Mutational analysis of an antibody Fv designed against ferrous iron transport protein A

A loop proline, contacted by both antibody chains, marked the site studied on ferrous iron transport protein A from the Terrabacteria group. All structures and effects on binding described here came from computational prediction, not from experiment.

Target sequence: MTLDQLRQDDHATVVAVDSRGGDRRRLMDLGLLPGTKIRVHMKSPLGDPTAYLVRGSVVALRRSQARHIRIEAHDAQEPT

Starting Fv: VH: QVQLQQPGTDLVKPGASVKLSCKASGYTFTDSTIHWVKQRPGQGLEWIGNINPGNGKVNQNEKFKNKATLTVDKSSSTAYMHLSSLTSEDSAVYYCAIGINGDDYWGQGTTLTVSS VL: DIVMTQSQKFMSTSVGDRVSVTCKASQNVLMMLAWYQQKPGQSPKALIYSADTRLSGVPDRFTGSGSGTDFTLTISDVQSEDLTEYFCEQELYLPFTFGGGTKLEIK

Backbone model:
């Protein structure tokens, strides 16, 4: 699945970044690397953009950016 | 045709409680989080909170934590906001709203009047 | 709470003009900003999301710009139906917060 499909409060691990060139570099500089854990911080009411928590930082991505990031999703069940 | 139906007006006495309704139709009720917004003349718009009808999760503005309680009834596709201990400060128009497929839909608003 | 400031509550303009409504956030909201229009007696309606992206059916005379703390809604070729009220809203941190509104008036 792709990152734009991740629901509010769900988390995932990044599998790959399929963007090219400068877009790929910018996403990787933001910490969107294979193996990185990521979760939805805040999904806007209209579904775009979405803010993600990546390595302790909040990063906002448009759907057009997030759909190029492949993920392996996990349930939103958080231990206390 | 997506619709959110709200009663147009409600008149209540100070100290009472009221349960405002927002009946959804034209989409899958559990697919969109429902937001509640308060509008007083001269005070602008205030976000009260939201509720995810799919899992019942509520996010709420701390300002309203002792004032408003958000619930849903999936069987009737209706969201509710319960307002307690009403004062004149609670006199306002209350909207429910959703986002679907890159569009927003709002109820027409309920005008709540808290009158002595 | 993040304070959203629309410094002008009223703006005078004429049909056919270009007008810009400003919105300033008290802290960085990235591009998690929406613009709403509200006509008298009606519910708000979203015009812009992601700071710069128009909703479907919104005329292209409406343009959103900015990021971080400073945002602008620009209306080119103002029409009579545009002479109403506009609010910005940040959507990065709870509680979501609105600007105080800017009302466009004739002249």
């Amino acid at each position: 699945m792709t990152l734009d499909q991740l629901r509010q409060d769900d988390h995932a691990t990044v599998v790959a970044v399929d963007s090219r060139g400068g877009d790929r570099r910018r996403l990787m500089d933001l910490g969107l690397l294979p193996g990185t854990k990521i979760r939805v911080h805040m999904k806007s009411p209209l579904g775009d953009p979405t803010a993600y928590l990546v390595r302790g930082s909040v990063v906002a991505l448009r759907r057009s950016q997030a759909r190029h990031i492949r993920i392996e999703a996990h349930d939103a069940q958080e231990p206390t | 045709q997506v619709q959110l139906q709200q009663p147009g007006t409600d008149l209540v006495k100070p100290g009472a409680s009221v349960k405002l309704s927002c009946k959804a139709s034209g989409y899958t009720f559990t697919d969109s989080t429902i937001h509640w917004v308060k509008q007083r003349p001269g005070q602008g718009l205030e976000w009260i909170g939201n509720i995810n009808p799919g899992n019942g999760k509520v996010n709420q503005n701390e300002k309203f934590k002792n004032k408003a309680t958000l619930t849903v009834d999936k069987s009737s596709s209706t969201a509710y906001m319960h307002l307690s201990s009403l004062t004149s400060e609670d006199s306002a128009v209350y909207y429910c709203a959703i986002g679907i497929n890159g569009d927003d839909y709002w109820g027409q608003g309920t005008t709540l009047t808290v009158s002595s | 709470d993040i304070v959203m400031t629309q410094s002008q509550k009223f703006m005078s303009t004429s049909v056919g003009d270009r007008v810009s409504v400003t919105c300033k956030a008290s802290q960085n909201v990235l591009m998690m900003l929406a613009w709403y229009q509200q006509k008298p007696g009606q519910s708000p309606k979203a015009l812009i999301y992601s700071a710069d992206t128009r909703l479907s059916g919104v005329p292209d005379r409406f343009t959103g710009s900015g990021s971080g703390t400073d945002f602008t809604l620009t209306i080119s070729d103002v029409q009579s139906e545009d002479l109403t009220e506009y609010f910005c809203e940040q959507e990065l941190y709870l509680p979501f917060t609105f600007g105080g509104g800017t009302k466009l008036e004739i002249k």

Residues were numbered sequentially along each chain, not by an antibody scheme. At the start, target Pro45 lay against heavy-chain His35 and light-chain Glu91 and Phe96. The light chain also covered target Leu46, Asp48 and Pro49 in the same loop, along with the strands bearing His41, Met42, Val58 and Ala60. Salt bridges joined light-chain Asp52 to target Arg62 and heavy-chain Lys57 to target Asp9. Each mutant was built from and compared with the best design so far, termed the reference.

(1) Mutation of heavy-chain aspartate 103 to glutamate, in CDR-H3, was predicted to be neutral and was not retained. Either side chain only grazed target Leu46, so lengthening the acid by a methylene added no evident interaction.

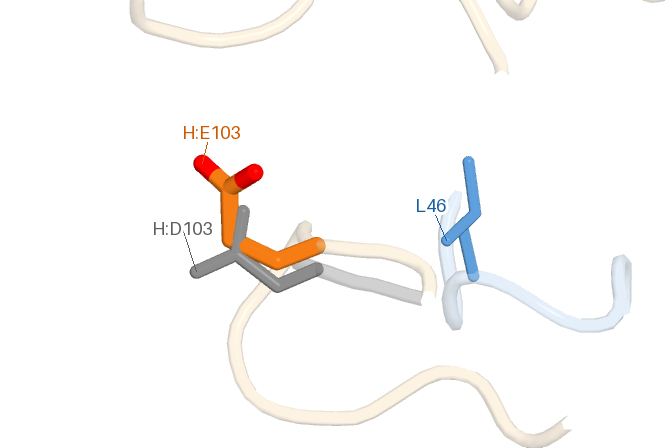
Heavy-chain aspartate 103 to glutamate beside target Leu46, with the old side chain in gray, the new one in orange and the target in blue. Dashes in these pictures mark polar contacts in a single prediction; the text goes by what most predictions agree on, which may be fewer bonds.

(2) Heavy-chain aspartate 104 to glutamate (CDR-H3), with light-chain methionine 31 to isoleucine (CDR-L1) and glutamate 91 to glutamine (CDR-L3), gave a predicted gain, and this mutant became the reference. Ile31 kept the methionine's contact with target Arg62 but exchanged Ala60 and Leu61 for Pro49. Gln91 lay against target Ser44 and Pro45 as before, and Glu104 brushed Pro45 as well as Leu46. A neutral amide may have suited that uncharged stretch better than a carboxylate, although no mutation was tested alone.

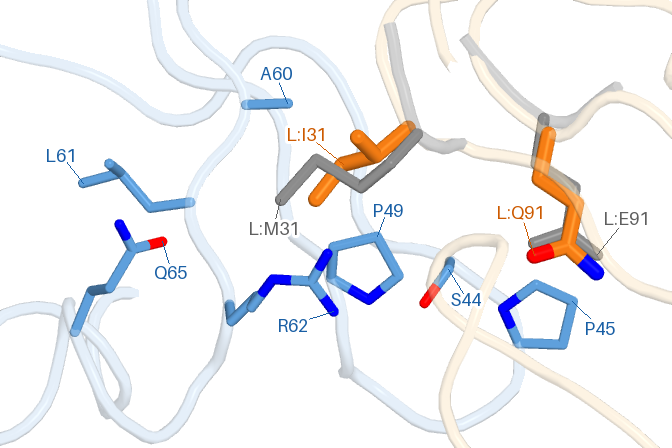
Light-chain methionine 31 to isoleucine and glutamate 91 to glutamine, with target Ser44, Pro45, Pro49, Ala60 and Arg62.

(3) Light-chain phenylalanine 96 to valine, in CDR-L3, was predicted to be deleterious and was discarded. The ring had rested on target Met42 and Pro45, whereas valine made no lasting contact. Light-chain Met32 picked up a contact with target Met42, but this apparently did not replace the broad nonpolar face of the ring.

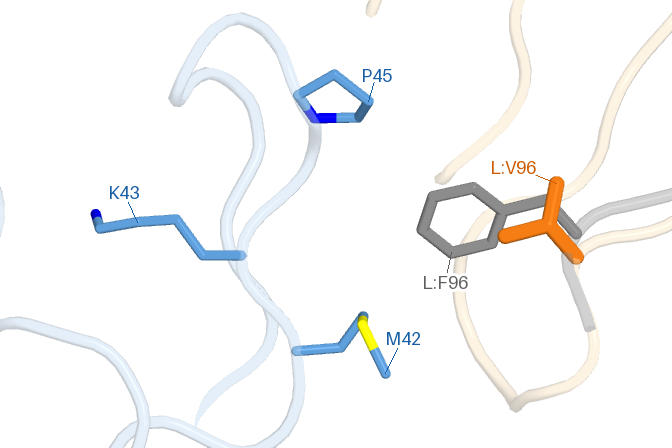
Light-chain phenylalanine 96 to valine, with target Met42, Lys43 and Pro45.

(4) A mutant combining heavy-chain isoleucine 100 to tyrosine and aspartate 103 to glutamate (CDR-H3) with light-chain threonine 53 to serine (CDR-L2) was predicted to bind better and became the reference. The mutated residues offered little explanation: position 100 still lacked a stable contact, Glu103 skimmed target Leu46, and Ser53 lost the threonine's hydrogen bond to target Arg62. Heavy-chain Glu104, however, now packed against target Leu46, suggesting a small adjustment of CDR-H3.

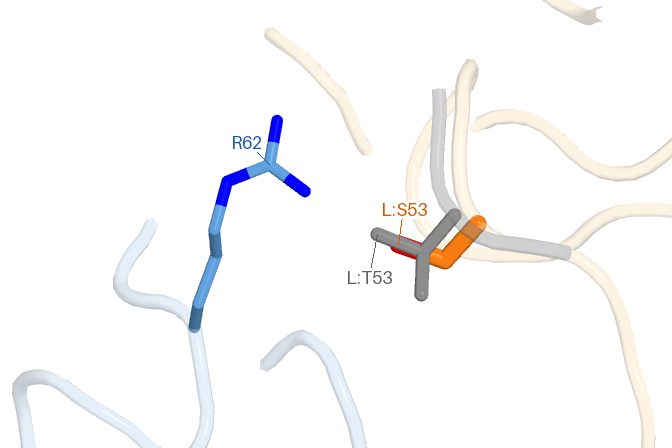
Light-chain threonine 53 to serine, with target Arg62.

(5) Heavy-chain glycine 99 to isoleucine (CDR-H3), with light-chain leucine 30 to tryptophan (CDR-L1) and glutamine 91 to methionine, produced a large predicted loss, leaving the reference unchanged. Gly99 had lightly touched target Pro45 and Leu46, Leu30 had covered Val58 and Ala60, and Gln91 had met Ser44 and Pro45. The mutant could not be placed reliably on the target, so crowding by the bulkier side chains remained a conjecture.

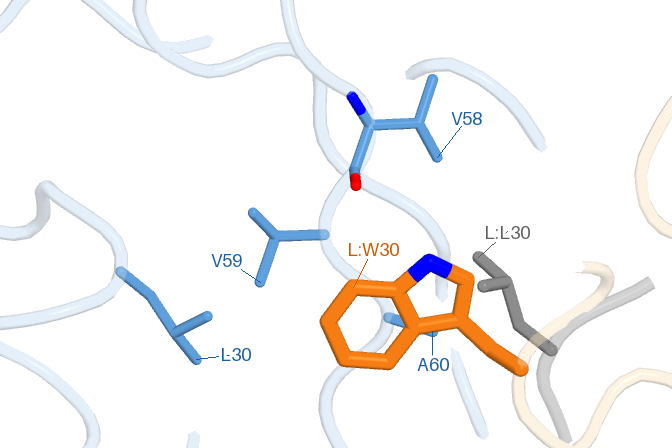
Light-chain leucine 30 to tryptophan, with target Val58, Val59 and Ala60.

(6) Heavy-chain glutamate 104 to glutamine, with light-chain serine 50 to valine (CDR-L2) and phenylalanine 96 to leucine, was predicted to be strongly deleterious and was rejected. In the reference, Ser50 sat against target Pro49 and shared a backbone hydrogen bond with Arg62, while Glu104 met Leu46 and Phe96 met Met42 and Pro45. No dependable complex emerged. Branching at position 50 and removal of the ring at 96 were both plausible causes.

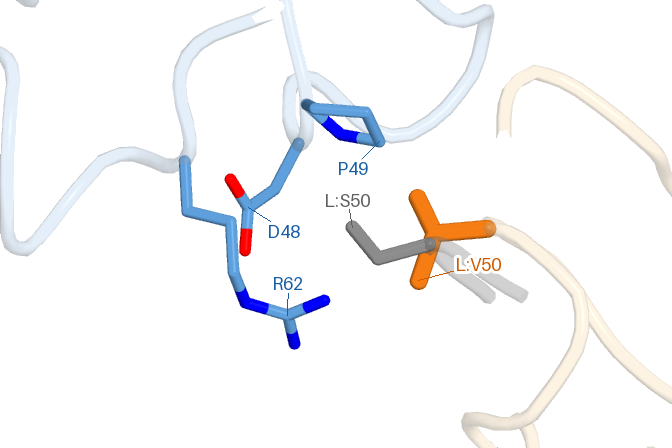
Light-chain serine 50 to valine, with target Asp48, Pro49 and Arg62.

(7) Heavy-chain glycine 56 to aspartate, in CDR-H2, left predicted binding essentially unchanged and was not kept. Neither residue engaged the target consistently, so the added charge presumably had no partner to attract or repel.

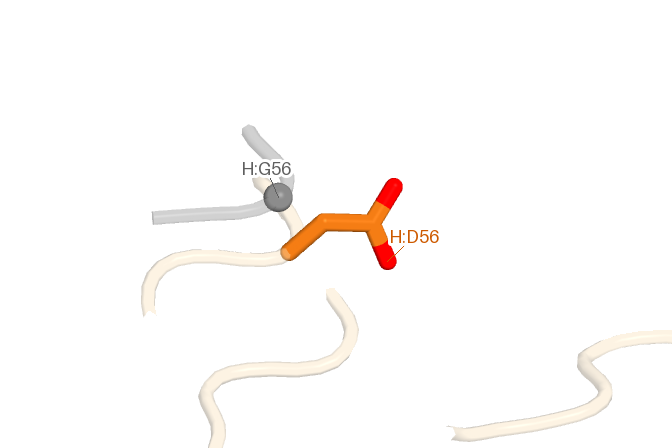
Heavy-chain glycine 56 to aspartate, with no target residue near enough to draw.

(8) With heavy-chain glutamate 104 to isoleucine, light-chain isoleucine 31 to aspartate and light-chain phenylalanine 96 to serine, the Fv was predicted to bind far worse, and the reference stood. Ile104 preserved the contact with target Leu46. Asp31 only grazed target Pro49, Ala60 and Arg62, giving up the isoleucine's packing without gaining a salt bridge, and Ser96 no longer held Met42 or Pro45. Heavy-chain His35 also lost target Pro45, and light-chain Met32 lost target Ala51. Small polar residues seemed poor substitutes for the nonpolar ones.

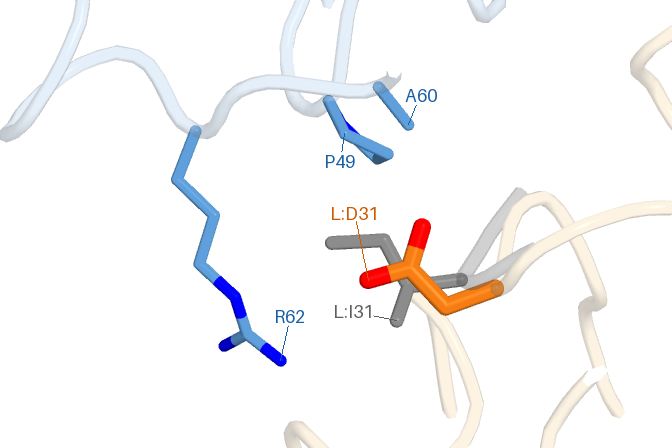
Light-chain isoleucine 31 to aspartate, with target Pro49, Ala60 and Arg62.

(9) Light-chain serine 50 to tyrosine alone caused a large predicted loss and was dropped. Serine had fitted against target Pro49 and Arg62, but the tyrosine mutant had no well-defined binding orientation. The space there was probably too tight for a ring, a reading compatible with the valine in mutant 6.

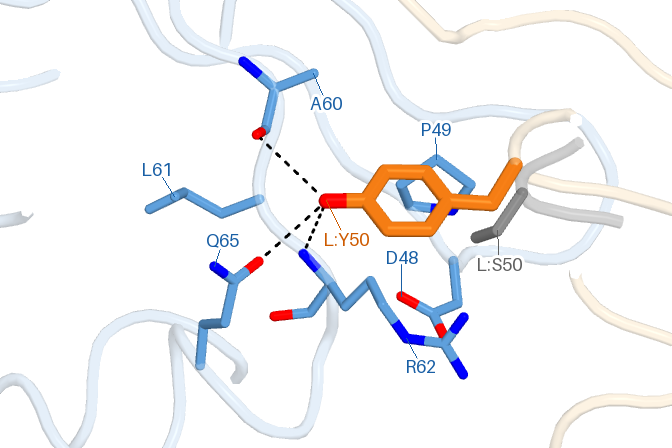
Light-chain serine 50 to tyrosine, with target Asp48, Pro49, Ala60 and Arg62.

(10) Heavy-chain histidine 35 to isoleucine, in CDR-H1, was predicted to be neutral, and histidine was retained. Both side chains packed against target Pro45, which suggested that this contact depended on filling space more than on the polar groups of the imidazole.

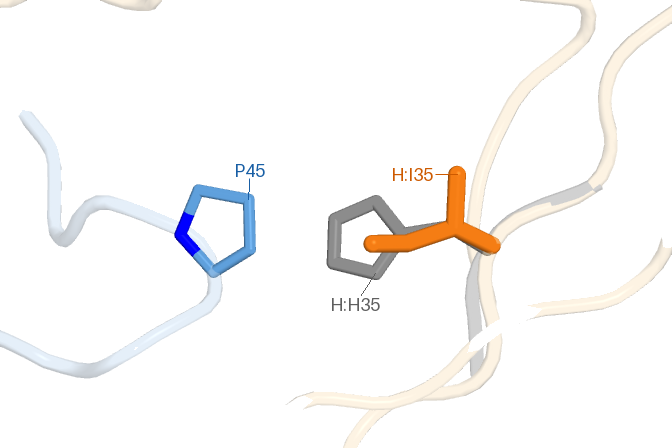
Heavy-chain histidine 35 to isoleucine, with target Pro45.

(11) Light-chain isoleucine 31 to leucine, serine 53 to threonine and tyrosine 93 to leucine (CDR-L3) were together predicted to be strongly deleterious and were not adopted. Leu31 kept target Pro49 but traded Arg62 for Ala60, while Thr53 regained its hydrogen bond to Arg62. Leu93 scarcely reached target His41, where the tyrosine had rested, and neighbouring light-chain Leu92 lost its backbone hydrogen bond with that histidine. The looser hold on His41 may have contributed, although it was not isolated.

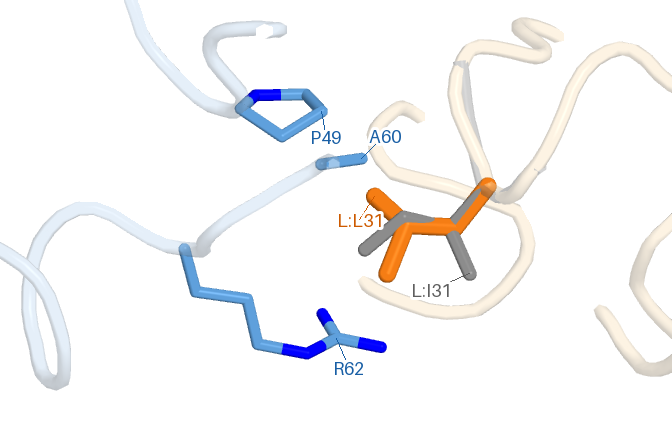
Light-chain isoleucine 31 to leucine, with target Pro49, Ala60 and Arg62.

(12) The mutant carrying light-chain serine 50 to glycine, serine 53 to alanine and leucine 92 to glutamate (CDR-L3) was predicted to bind much worse and was set aside. Ser50 and Leu92 had shared backbone hydrogen bonds with target Arg62 and His41, respectively, and Ser53 had brushed Arg62. The new complex was too uncertain for contacts to be assigned. Glycine might have loosened CDR-L2, or glutamate might have brought charge too near the target's nonpolar strand residues.

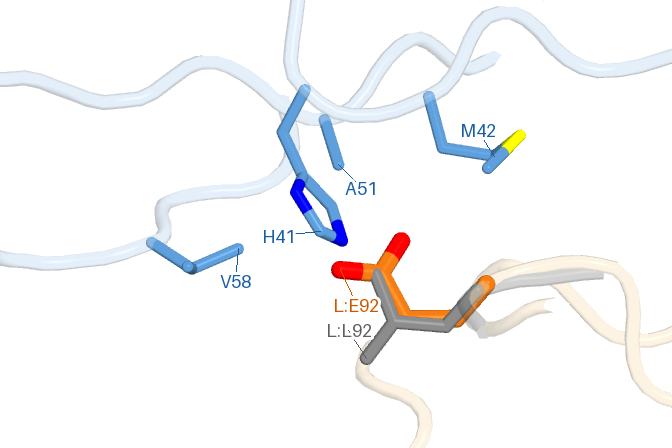
Light-chain leucine 92 to glutamate, with the mutant superimposed on the reference pose beside target His41, Met42, Ala51 and Val58.

(13) Light-chain tyrosine 49 to valine, a framework mutation, brought a large predicted loss and was rejected. Tyrosine had lain across target Leu46 and Asp48, both of which the shorter valine hardly reached. Although outside the CDRs, the ring appeared to be an important support for the target loop.

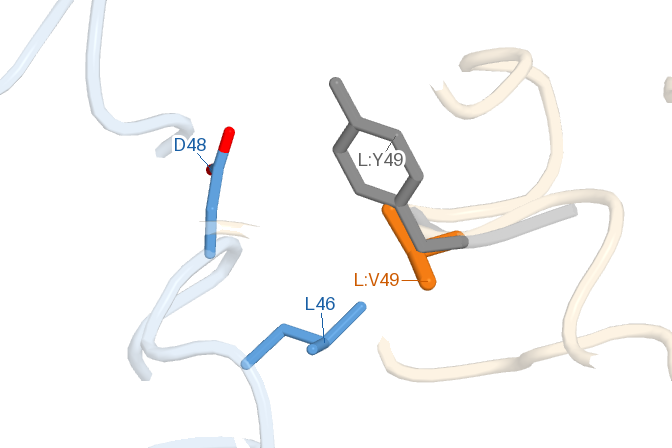
Light-chain tyrosine 49 to valine, with target Leu46 and Asp48.

(14) Heavy-chain threonine 33 to isoleucine (CDR-H1) and lysine 57 to tyrosine (CDR-H2), with light-chain leucine 92 to glycine, were predicted to be highly deleterious and were discarded. Position 33 made no persistent contact in either form, and Tyr57 forfeited the salt bridge to target Asp9. Gly92 kept the backbone hydrogen bond with target His41, but light-chain Leu30 and Met32 lost target Val58 and Ala60, respectively. Either the missing charge pair or the looser strand packing could have been responsible.

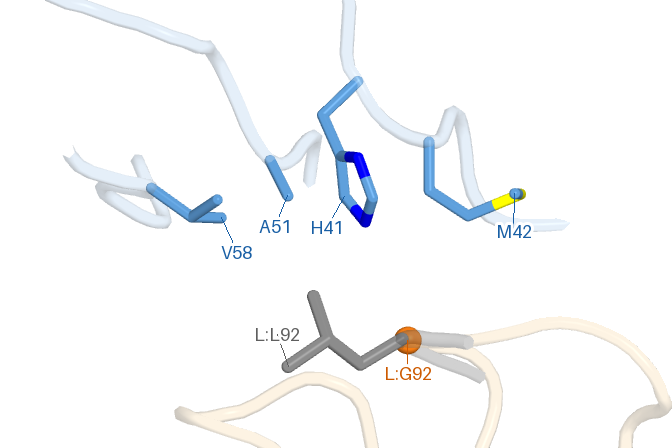
Light-chain leucine 92 to glycine, with target His41, Met42, Ala51 and Val58.

(15) Light-chain leucine 33 to phenylalanine, in CDR-L1, was predicted to be beneficial, and the mutant became the reference. Neither residue made sustained contact with the target, so direct interactions did not explain the result. This position usually points into the antibody core, where a larger side chain might have adjusted the loop carrying light-chain Ile31 and Met32.

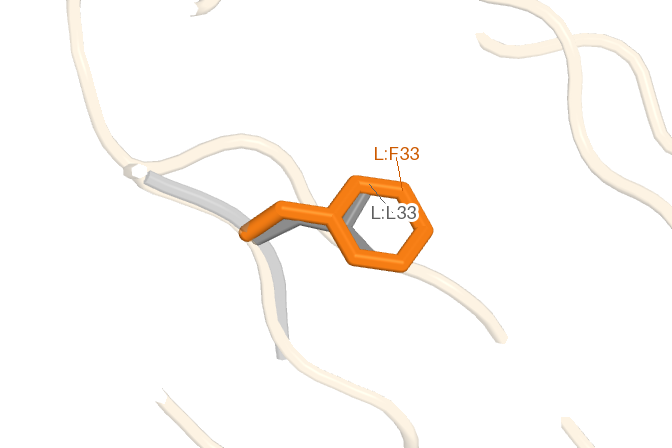
Light-chain leucine 33 to phenylalanine, with no target residue within drawing range.

(16) Heavy-chain glycine 102 to methionine (CDR-H3), with light-chain methionine 32 to phenylalanine (CDR-L1) and glutamine 91 to asparagine, gave a large predicted loss and was not carried forward. Phe32 matched the methionine's contacts with target Ser44, Pro49, Thr50, Ala51 and Ala60, Asn91 still met Pro45, and Met102 added only glancing contacts. Elsewhere, light-chain Leu30 left target Val58, and the backbone hydrogen bonds of light-chain Ser50 and Leu92 disappeared. The rigid ring may have displaced the light chain, though the other mutations could not be excluded.

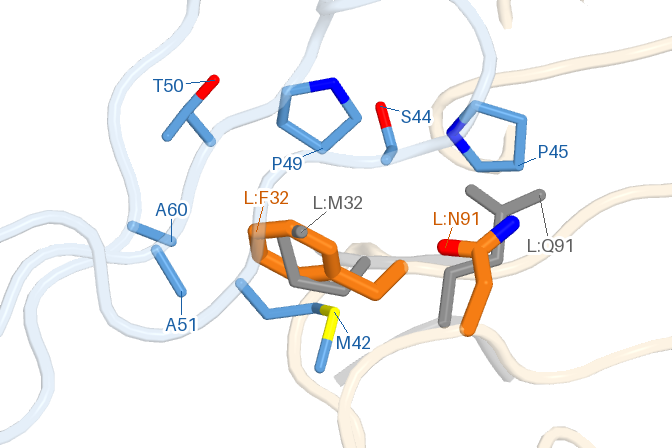
Light-chain methionine 32 to phenylalanine and glutamine 91 to asparagine, with target Ser44, Pro45, Pro49, Thr50, Ala51 and Ala60.

(17) Combining heavy-chain histidine 35 to tryptophan with light-chain leucine 30 to tryptophan and leucine 92 to glutamine was predicted to be strongly deleterious, so the reference was kept. Despite their size, the tryptophans reached no new partners: Trp35 stayed on target Pro45, and Trp30 on Val58 and Ala60. Gln92 lost the backbone hydrogen bond and merely skimmed target His41, Met42, Ala51 and Val58. That missing bond, the added bulk, or both may have mattered.

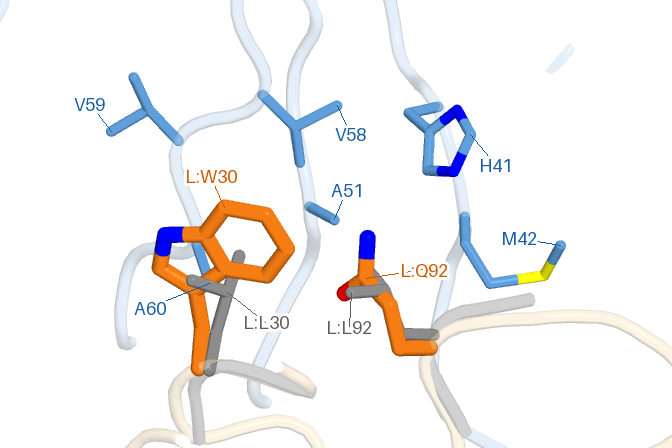
Light-chain leucine 92 to glutamine and leucine 30 to tryptophan, with target His41, Met42, Ala51, Val58 and Ala60.

Mutant 15 was the best design overall, with a confidently modelled interface, and was predicted to bind far better than the starting Fv. It carried heavy-chain Tyr100, Glu103 and Glu104 and light-chain Ile31, Phe33, Ser53 and Gln91, accumulated from mutants 2, 4 and 15. In this complex, Ser53 formed a hydrogen bond to target Arg62.

Final Fv: VH: QVQLQQPGTDLVKPGASVKLSCKASGYTFTDSTIHWVKQRPGQGLEWIGNINPGNGKVNQNEKFKNKATLTVDKSSSTAYMHLSSLTSEDSAVYYCAIGYNGEEYWGQGTTLTVSS VL: DIVMTQSQKFMSTSVGDRVSVTCKASQNVLIMFAWYQQKPGQSPKALIYSADSRLSGVPDRFTGSGSGTDFTLTISDVQSEDLTEYFCEQQLYLPFTFGGGTKLEIK

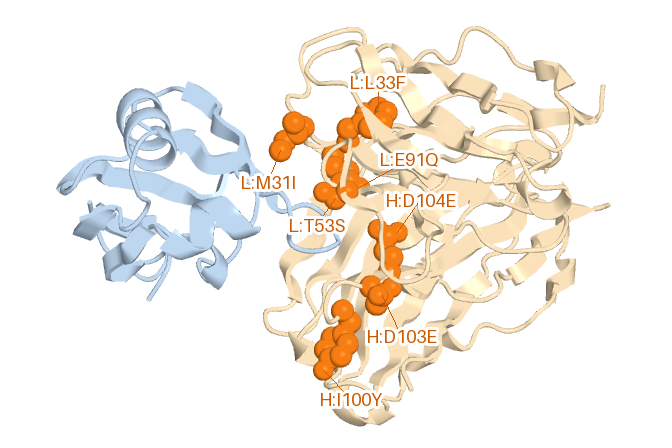
The whole final complex, with the target in pale blue, the Fv in pale orange and side chains that differ from the start as orange spheres.

Overall, the predictions favored a binder that held the target loop from Ser44 to Pro49 mainly through the light chain. Single mutations gave the clearest evidence, supporting aromatic rings at light-chain 49, against target Leu46 and Asp48, and at light-chain 96, against Met42 and Pro45. They also favored a small serine at light-chain 50, beside target Pro49, and phenylalanine at the non-contacting light-chain 33. Heavy-chain 35 accepted either histidine or isoleucine.

Less directly, the combined mutants favored nonaromatic hydrophobic residues at light-chain 30 to 32, neutral glutamine at 91, and Leu92 and Tyr93 beside target His41. The preferred design also kept the backbone hydrogen bonds with target His41 and Arg62 and the salt bridges of light-chain Asp52 and heavy-chain Lys57. The predictions argued against shrinking the contacting aromatics or enlarging light-chain 50 and, more tentatively, against bulky rings at light-chain 30 and 32 or polar replacements at light-chain 31 and 92.